Substitutions in a minibinder against a DUF5085 domain-containing protein

The target was a DUF5085 domain-containing protein from Lactobacillales.

Target sequence: MFNKRKEKKEIRVGFNQTIHFENVVSRYYQVDLKDFAKVFEDFITTVVQSGYTPTSNFFYAINSDLEDPIDMLLQVFIPVEEEKSYELPEEYRYQSYYEIINMLGVRVEGDSEDQFSEGIRMLVEQIVDMDAELASPPFYFVNQIDGKTFTDILIKISE

Starting binder sequence: MSLKERVERLRRRFPDYVSLLIYVRRVGYILAVRLDGKTEVYEGDEEEIEEVLDELEEYLESLQ

All structures and binding outcomes described here were computed, and none was measured experimentally.

(1) Carrying Ile22Asn, the binder was predicted to bind worse than its parent, the starting design. Ile22, on the first strand, had packed against the target's Val124, whereas the mutant could not be placed reliably on the target. A polar amide probably suited this nonpolar surface poorly.

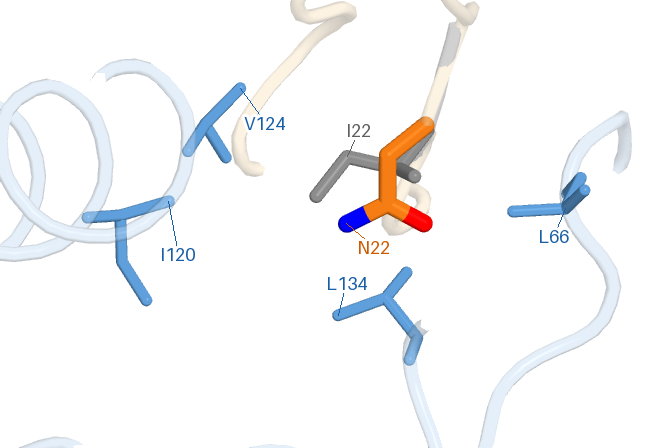
Ile22Asn, laid onto the parent's pose near target Leu66, Ile120, Val124 and Leu134, with the old side chain gray, the new one orange and target residues blue. Each close-up shows one of several predicted models, with close polar atoms joined by dashes; the description keeps to bonds found in a majority of the models.

(2) Leu20Ile + Arg25Pro gave a large predicted gain, and this mutant became the parent. Ile20 retained the first strand's contacts with target Val128 and Leu134 and added Val124 and Ile127. In the following loop, Pro25 gave up the arginine's contact with target Asp32 and its hydrogen bond to the Pro69 backbone, but still lay against Leu33, Ile62 and Met72. Proline may have suited that hydrophobic patch and stiffened the loop, although the two substitutions were not separated.

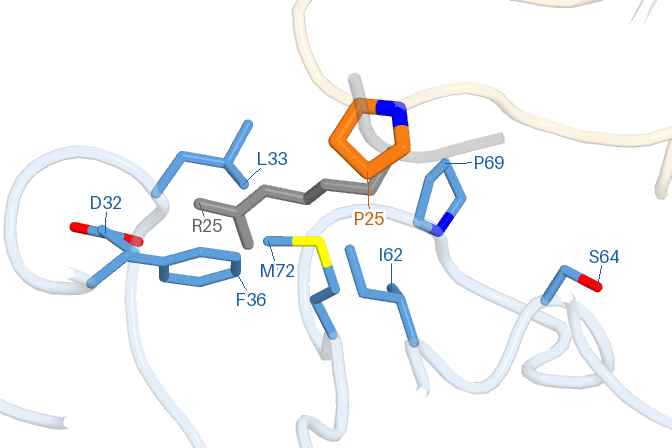
Arg25Pro, with target residues including Leu33, Phe36, Ile62 and Met72.

(3) The modelled interface of Ile20Ala was better than the parent's, and the substitution was carried forward. Alanine kept target Val124 and Leu134 but no longer reached Ile127 or Val128. Meanwhile the binder's Ile22 gained contacts with Val124 and Leu134, and its Lys4 met target Asp65. The smaller side chain may have let the strand settle more favorably, outweighing a lost salt bridge between binder Arg11 and target Glu133.

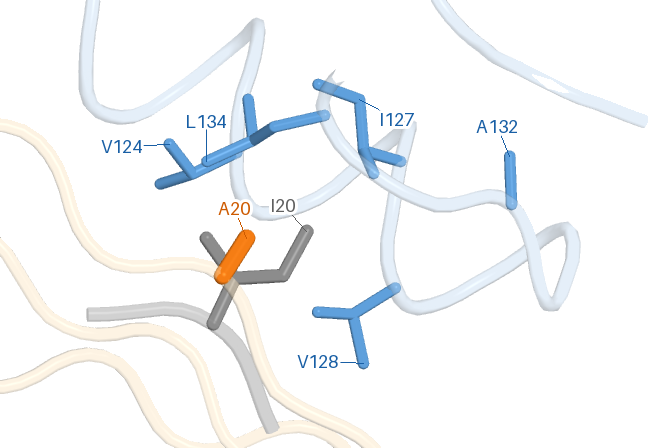
Ile20Ala, with target Val124, Ile127, Val128 and Leu134.

(4) With Leu21Ile + Thr39Val, the binder's predicted hold loosened greatly, and the parent was retained. Position 21 only grazed target Leu134 with either residue. On the third strand, Val39 packed against target Glu125, Val128 and Asp129 but lacked the hydroxyl through which threonine had hydrogen-bonded to Asp129. That bond was a plausible source of the loss, though its effect was not isolated.

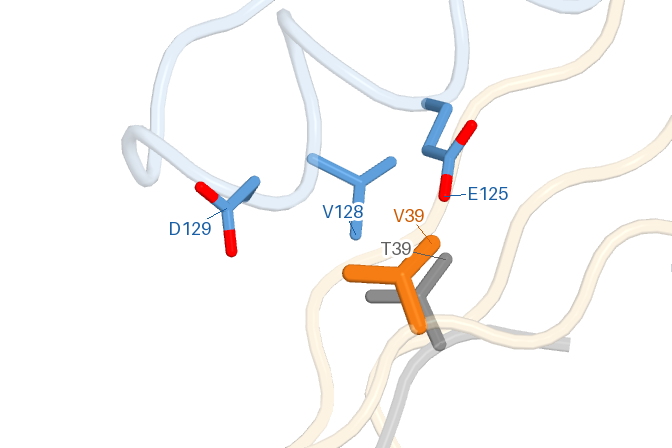
Thr39Val, with target Glu125, Val128 and Asp129.

(5) For Lys4Glu + Arg26Lys + Arg34Met, the predicted outcome was a large loss of affinity. In the parent, these positions had formed salt bridges with target Asp65, Glu113 and Asp131, respectively. The mutant adopted a different pose, in which Glu4 merely brushed target Gln144 and neither Lys26 nor Met34 made stable contact. Reversing one positive charge and removing another probably weakened the match to these acidic residues.

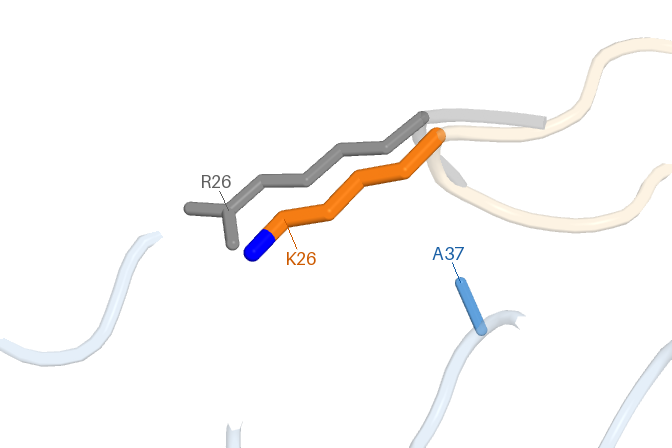
Arg26Lys, with the parent laid onto the new pose, near target Ala37.

(6) Carrying Arg11Asn + Leu21Ala + Arg34Val, the binder was expected to bind far worse than the parent. Arg11 and Leu21 had made only glancing contacts, but Arg34, on the second strand, had hydrogen-bonded to the backbone of target Val128 and Asp129 besides pairing with Asp131. Valine's side chain could do neither, and in a changed pose it lay against target Val48 and Gln49. Loss of this anchor was the most evident candidate for the cause.

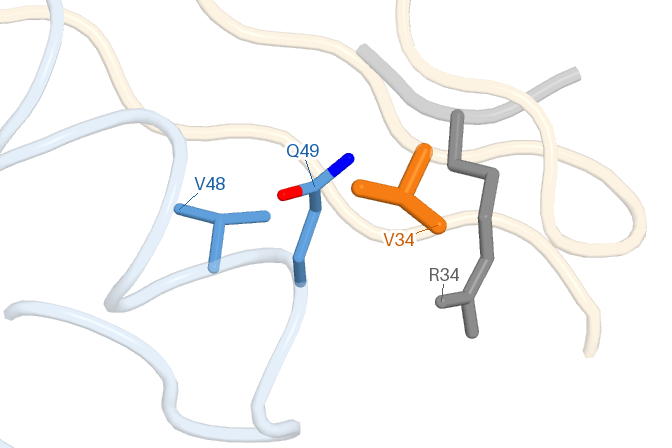
Arg34Val, with the parent laid onto the new pose, near target Val48 and Gln49.

(7) The computed verdict on Arg11Tyr + Ile22Phe + Arg34Tyr was a large loss. No dependable binding arrangement emerged. The parent's Ile22 had nestled among target Ile120, Val124, Leu134, Pro138 and Ile155, where an aromatic ring may have been too bulky. Tyrosine at 34 also removed the charge that had paired with target Asp131, so neither change could be blamed alone.

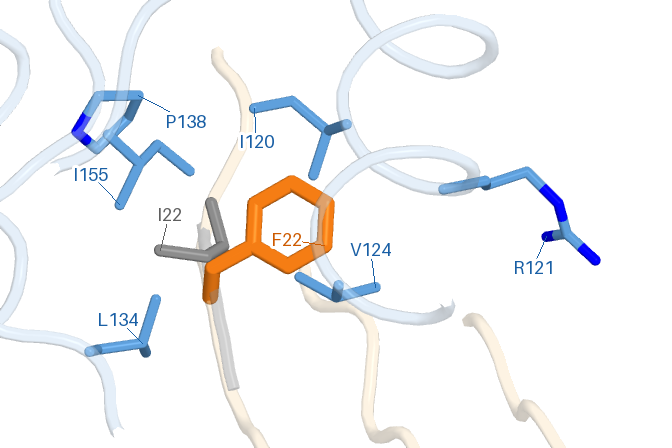
Ile22Phe, laid onto the parent's pose, with target Ile120, Val124, Leu134, Pro138 and Ile155.

(8) The modelled interface of Val24Gly + Val27Gln + Ile30Ala was far poorer than the parent's, and its position was uncertain. Along one target helix, the binder's Val24 had rested on Ile120, Val27 on Glu113, and Ile30 on Ser117, Ile120 and Arg121. The substitutions presumably stripped away much of this packing, and replacing three β-branched residues may also have destabilized the binder's strands.

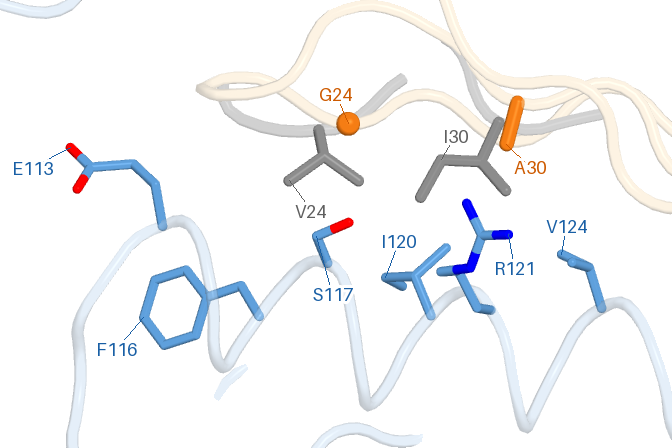
Ile30Ala and Val24Gly, laid onto the parent's pose, with target Phe116, Ser117, Ile120 and Arg121.

(9) With Arg11Tyr + Ile22Tyr + Ala32Val, the predicted hold weakened sharply. Again no trustworthy pose was found. Ile22 and the second strand's Ala32 had both touched target Val124, and Ala32 had also met Val128. Enlarging both may have crowded this surface, while tyrosine brought a hydroxyl to a hydrophobic site.

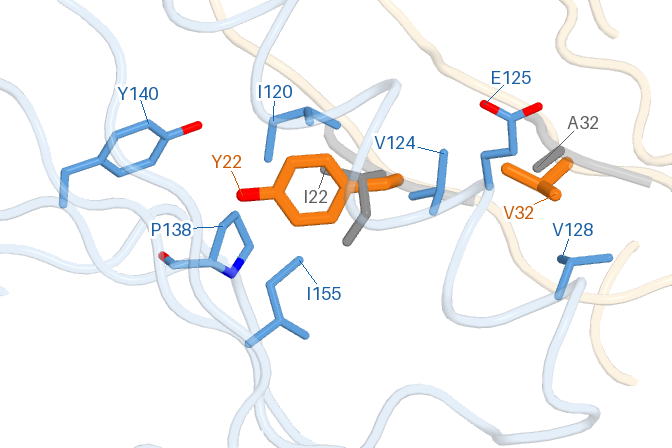
Ile22Tyr and Ala32Val, laid onto the parent's pose, with target Ile120, Val124, Val128 and Ile155.

(10) For Glu5Ala + Arg11His + Val33Phe, the predicted outcome was a gain of affinity, and this mutant became the parent. Glu5, in the first helix, had sat near the like-charged target Glu67, and alanine probably relieved that repulsion. Neither Ala5 nor His11 made lasting target contact, and Phe33, like the valine before it, scarcely touched target Val128. The binder's Val18 gained a contact with target Asp131, but the contacts could not apportion the benefit.

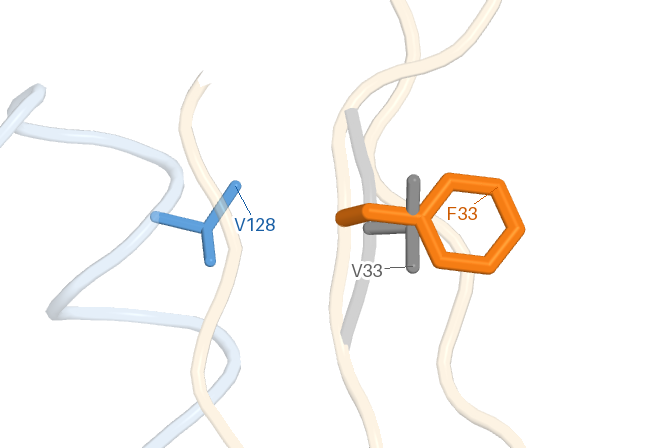
Val33Phe, with target Val128.

(11) Carrying Ala20Ile + Phe33Val, the binder was predicted to bind much less well than the parent. Ile20 again reached target Ile127 and Val128, but the binder's Ile22 lost Val124 and Leu134, reversing its gains in the third mutant. Position 33 stayed at the margin of the interface. The larger residue at 20 appeared to gain packing at its neighbor's expense.

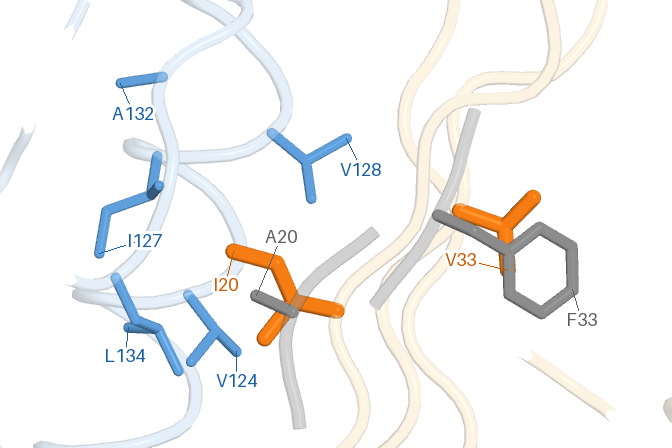
Ala20Ile and Phe33Val, with target Val124, Ile127, Val128 and Leu134.

(12) The computed verdict on Ala20Ile + Leu21Ile was a loss. Ile20 made the same additional contacts, and position 21 still only skimmed target Leu134. Binder Ile22 lost target Ile155 and binder Pro25 lost target Leu33, although binder residues 23, 24 and 26 gained contacts. This suggested an unfavorable shift in the seating of the first strand and its loop.

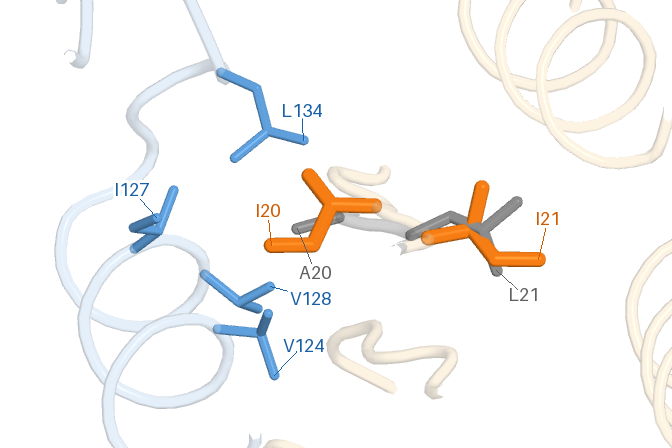
Ala20Ile and Leu21Ile, with target Val124, Ile127, Val128 and Leu134.

(13) The modelled interface of Lys4Gln + Ala20Ser + Tyr23Phe was far worse than the parent's. Gln4 still touched target Asp65 but could not form the salt bridge. Ser20 kept target Val124 and Leu134, and Phe23 kept Ser64 and Met72. With the packing partners unchanged, the lost charge pair and a hydroxyl placed against nonpolar residues were both plausible causes.

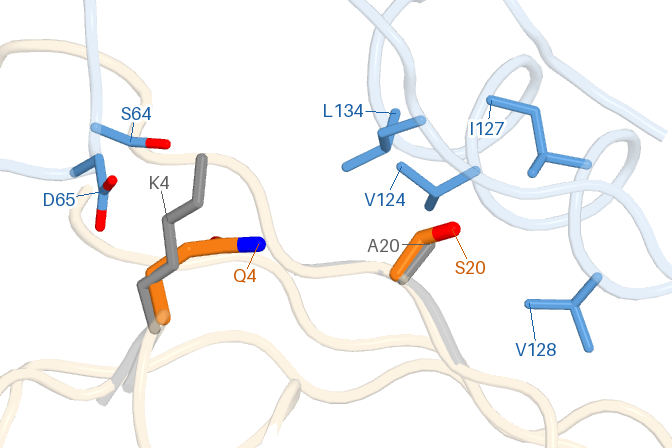
Ala20Ser and Lys4Gln, with target Ser64, Asp65, Val124 and Leu134.

(14) With Phe33Val + Thr39Val, the predicted hold loosened. Position 33 remained peripheral, while Val39 again preserved packing but forfeited the hydrogen bond to target Asp129. Both mutants containing Val39 had thus fared worse, consistent with a useful role for the threonine hydroxyl, although each carried a second substitution.

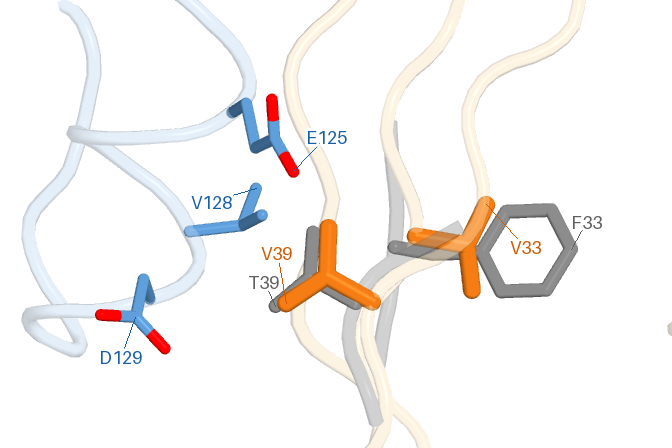
Thr39Val and Phe33Val, with target Glu125, Val128 and Asp129.

(15) For Lys4Ser + Ala20Ile, the predicted outcome was a large fall in affinity. Ser4 remained against target Asp65 without a salt bridge. Ile20 added target Ile127 and Val128, while binder Val18 lost Val128 and binder Ile22 lost Ile155. Either the missing charge or the disturbed packing could have contributed.

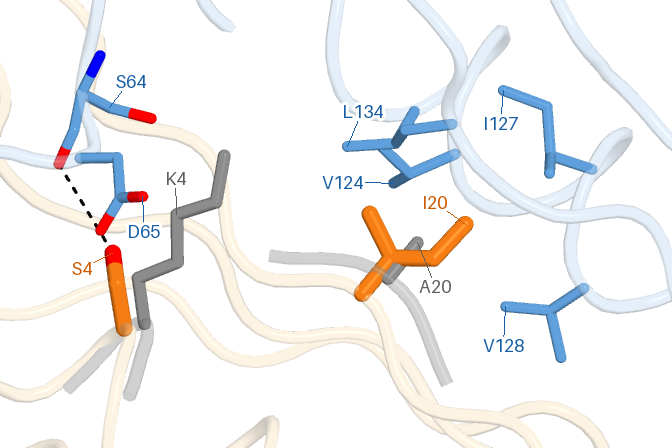
Ala20Ile and Lys4Ser, with target Asp65, Val124, Ile127 and Val128.

(16) Carrying Ala20Ile alone, the binder was expected to bind far worse than the parent. Isoleucine once more added target Ile127 and Val128, but binder Val18 lost Val128 and Asp131, and binder Ile22 lost Ile155. This substitution was therefore sufficient for a large predicted loss, probably by displacing its neighbors, and the preceding mutant could not establish the value of Lys4. The contacts did not explain why the loss had been milder alongside Leu21Ile.

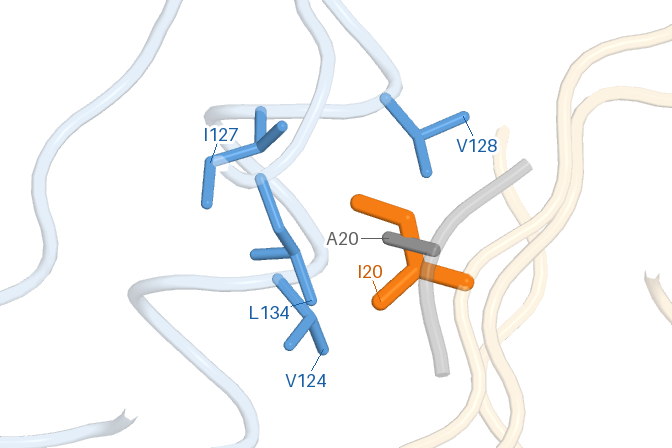
Ala20Ile, with target Val124, Ile127, Val128 and Leu134.

The tenth mutant was the best design overall, with a confidently modelled interface and far better predicted binding than the start. It differed from the starting design by Glu5Ala + Arg11His + Leu20Ala + Arg25Pro + Val33Phe.

Final binder sequence: MSLKARVERLHRRFPDYVSALIYVPRVGYILAFRLDGKTEVYEGDEEEIEEVLDELEEYLESLQ

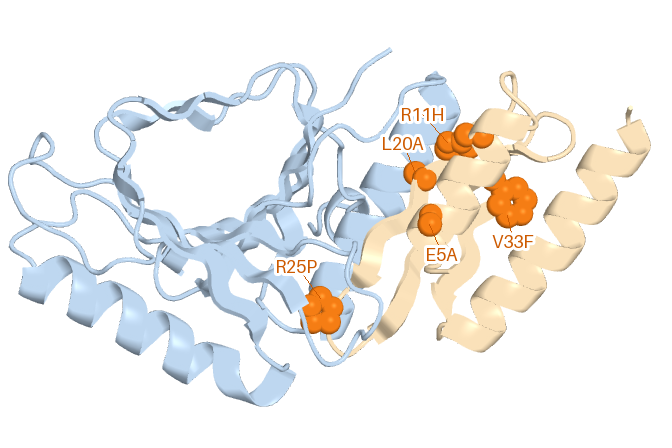
The final complex, with the target pale blue, the binder pale orange and side chains differing from the start as orange spheres.

The predictions favored a binder with closely fitted nonpolar side chains over the target's Ile120, Val124 and Leu134. Single substitutions gave the firmest evidence: alanine was preferred to isoleucine at binder position 20, despite touching fewer target residues, and isoleucine to asparagine at 22. Combined substitutions also supported the binder's Val24, Val27, Ile30 and Ala32 along the same target helix, and Pro25 against the target's Leu33, Phe36, Ile62 and Met72.

Around this core, the favored design met the target's acidic residues with positive charges or hydrogen-bond donors. The binder's Lys4, Arg26 and Arg34 paired with target Asp65, Glu113 and Asp131, respectively, and its Thr39 hydrogen-bonded to Asp129, although none of these was varied alone. The predictions argued for avoiding isoleucine at 20 and asparagine at 22 and, less directly, for avoiding serine at 20, aromatic rings at 22, an acidic residue near target Glu67, and loss of the polar anchors at 34 and 39.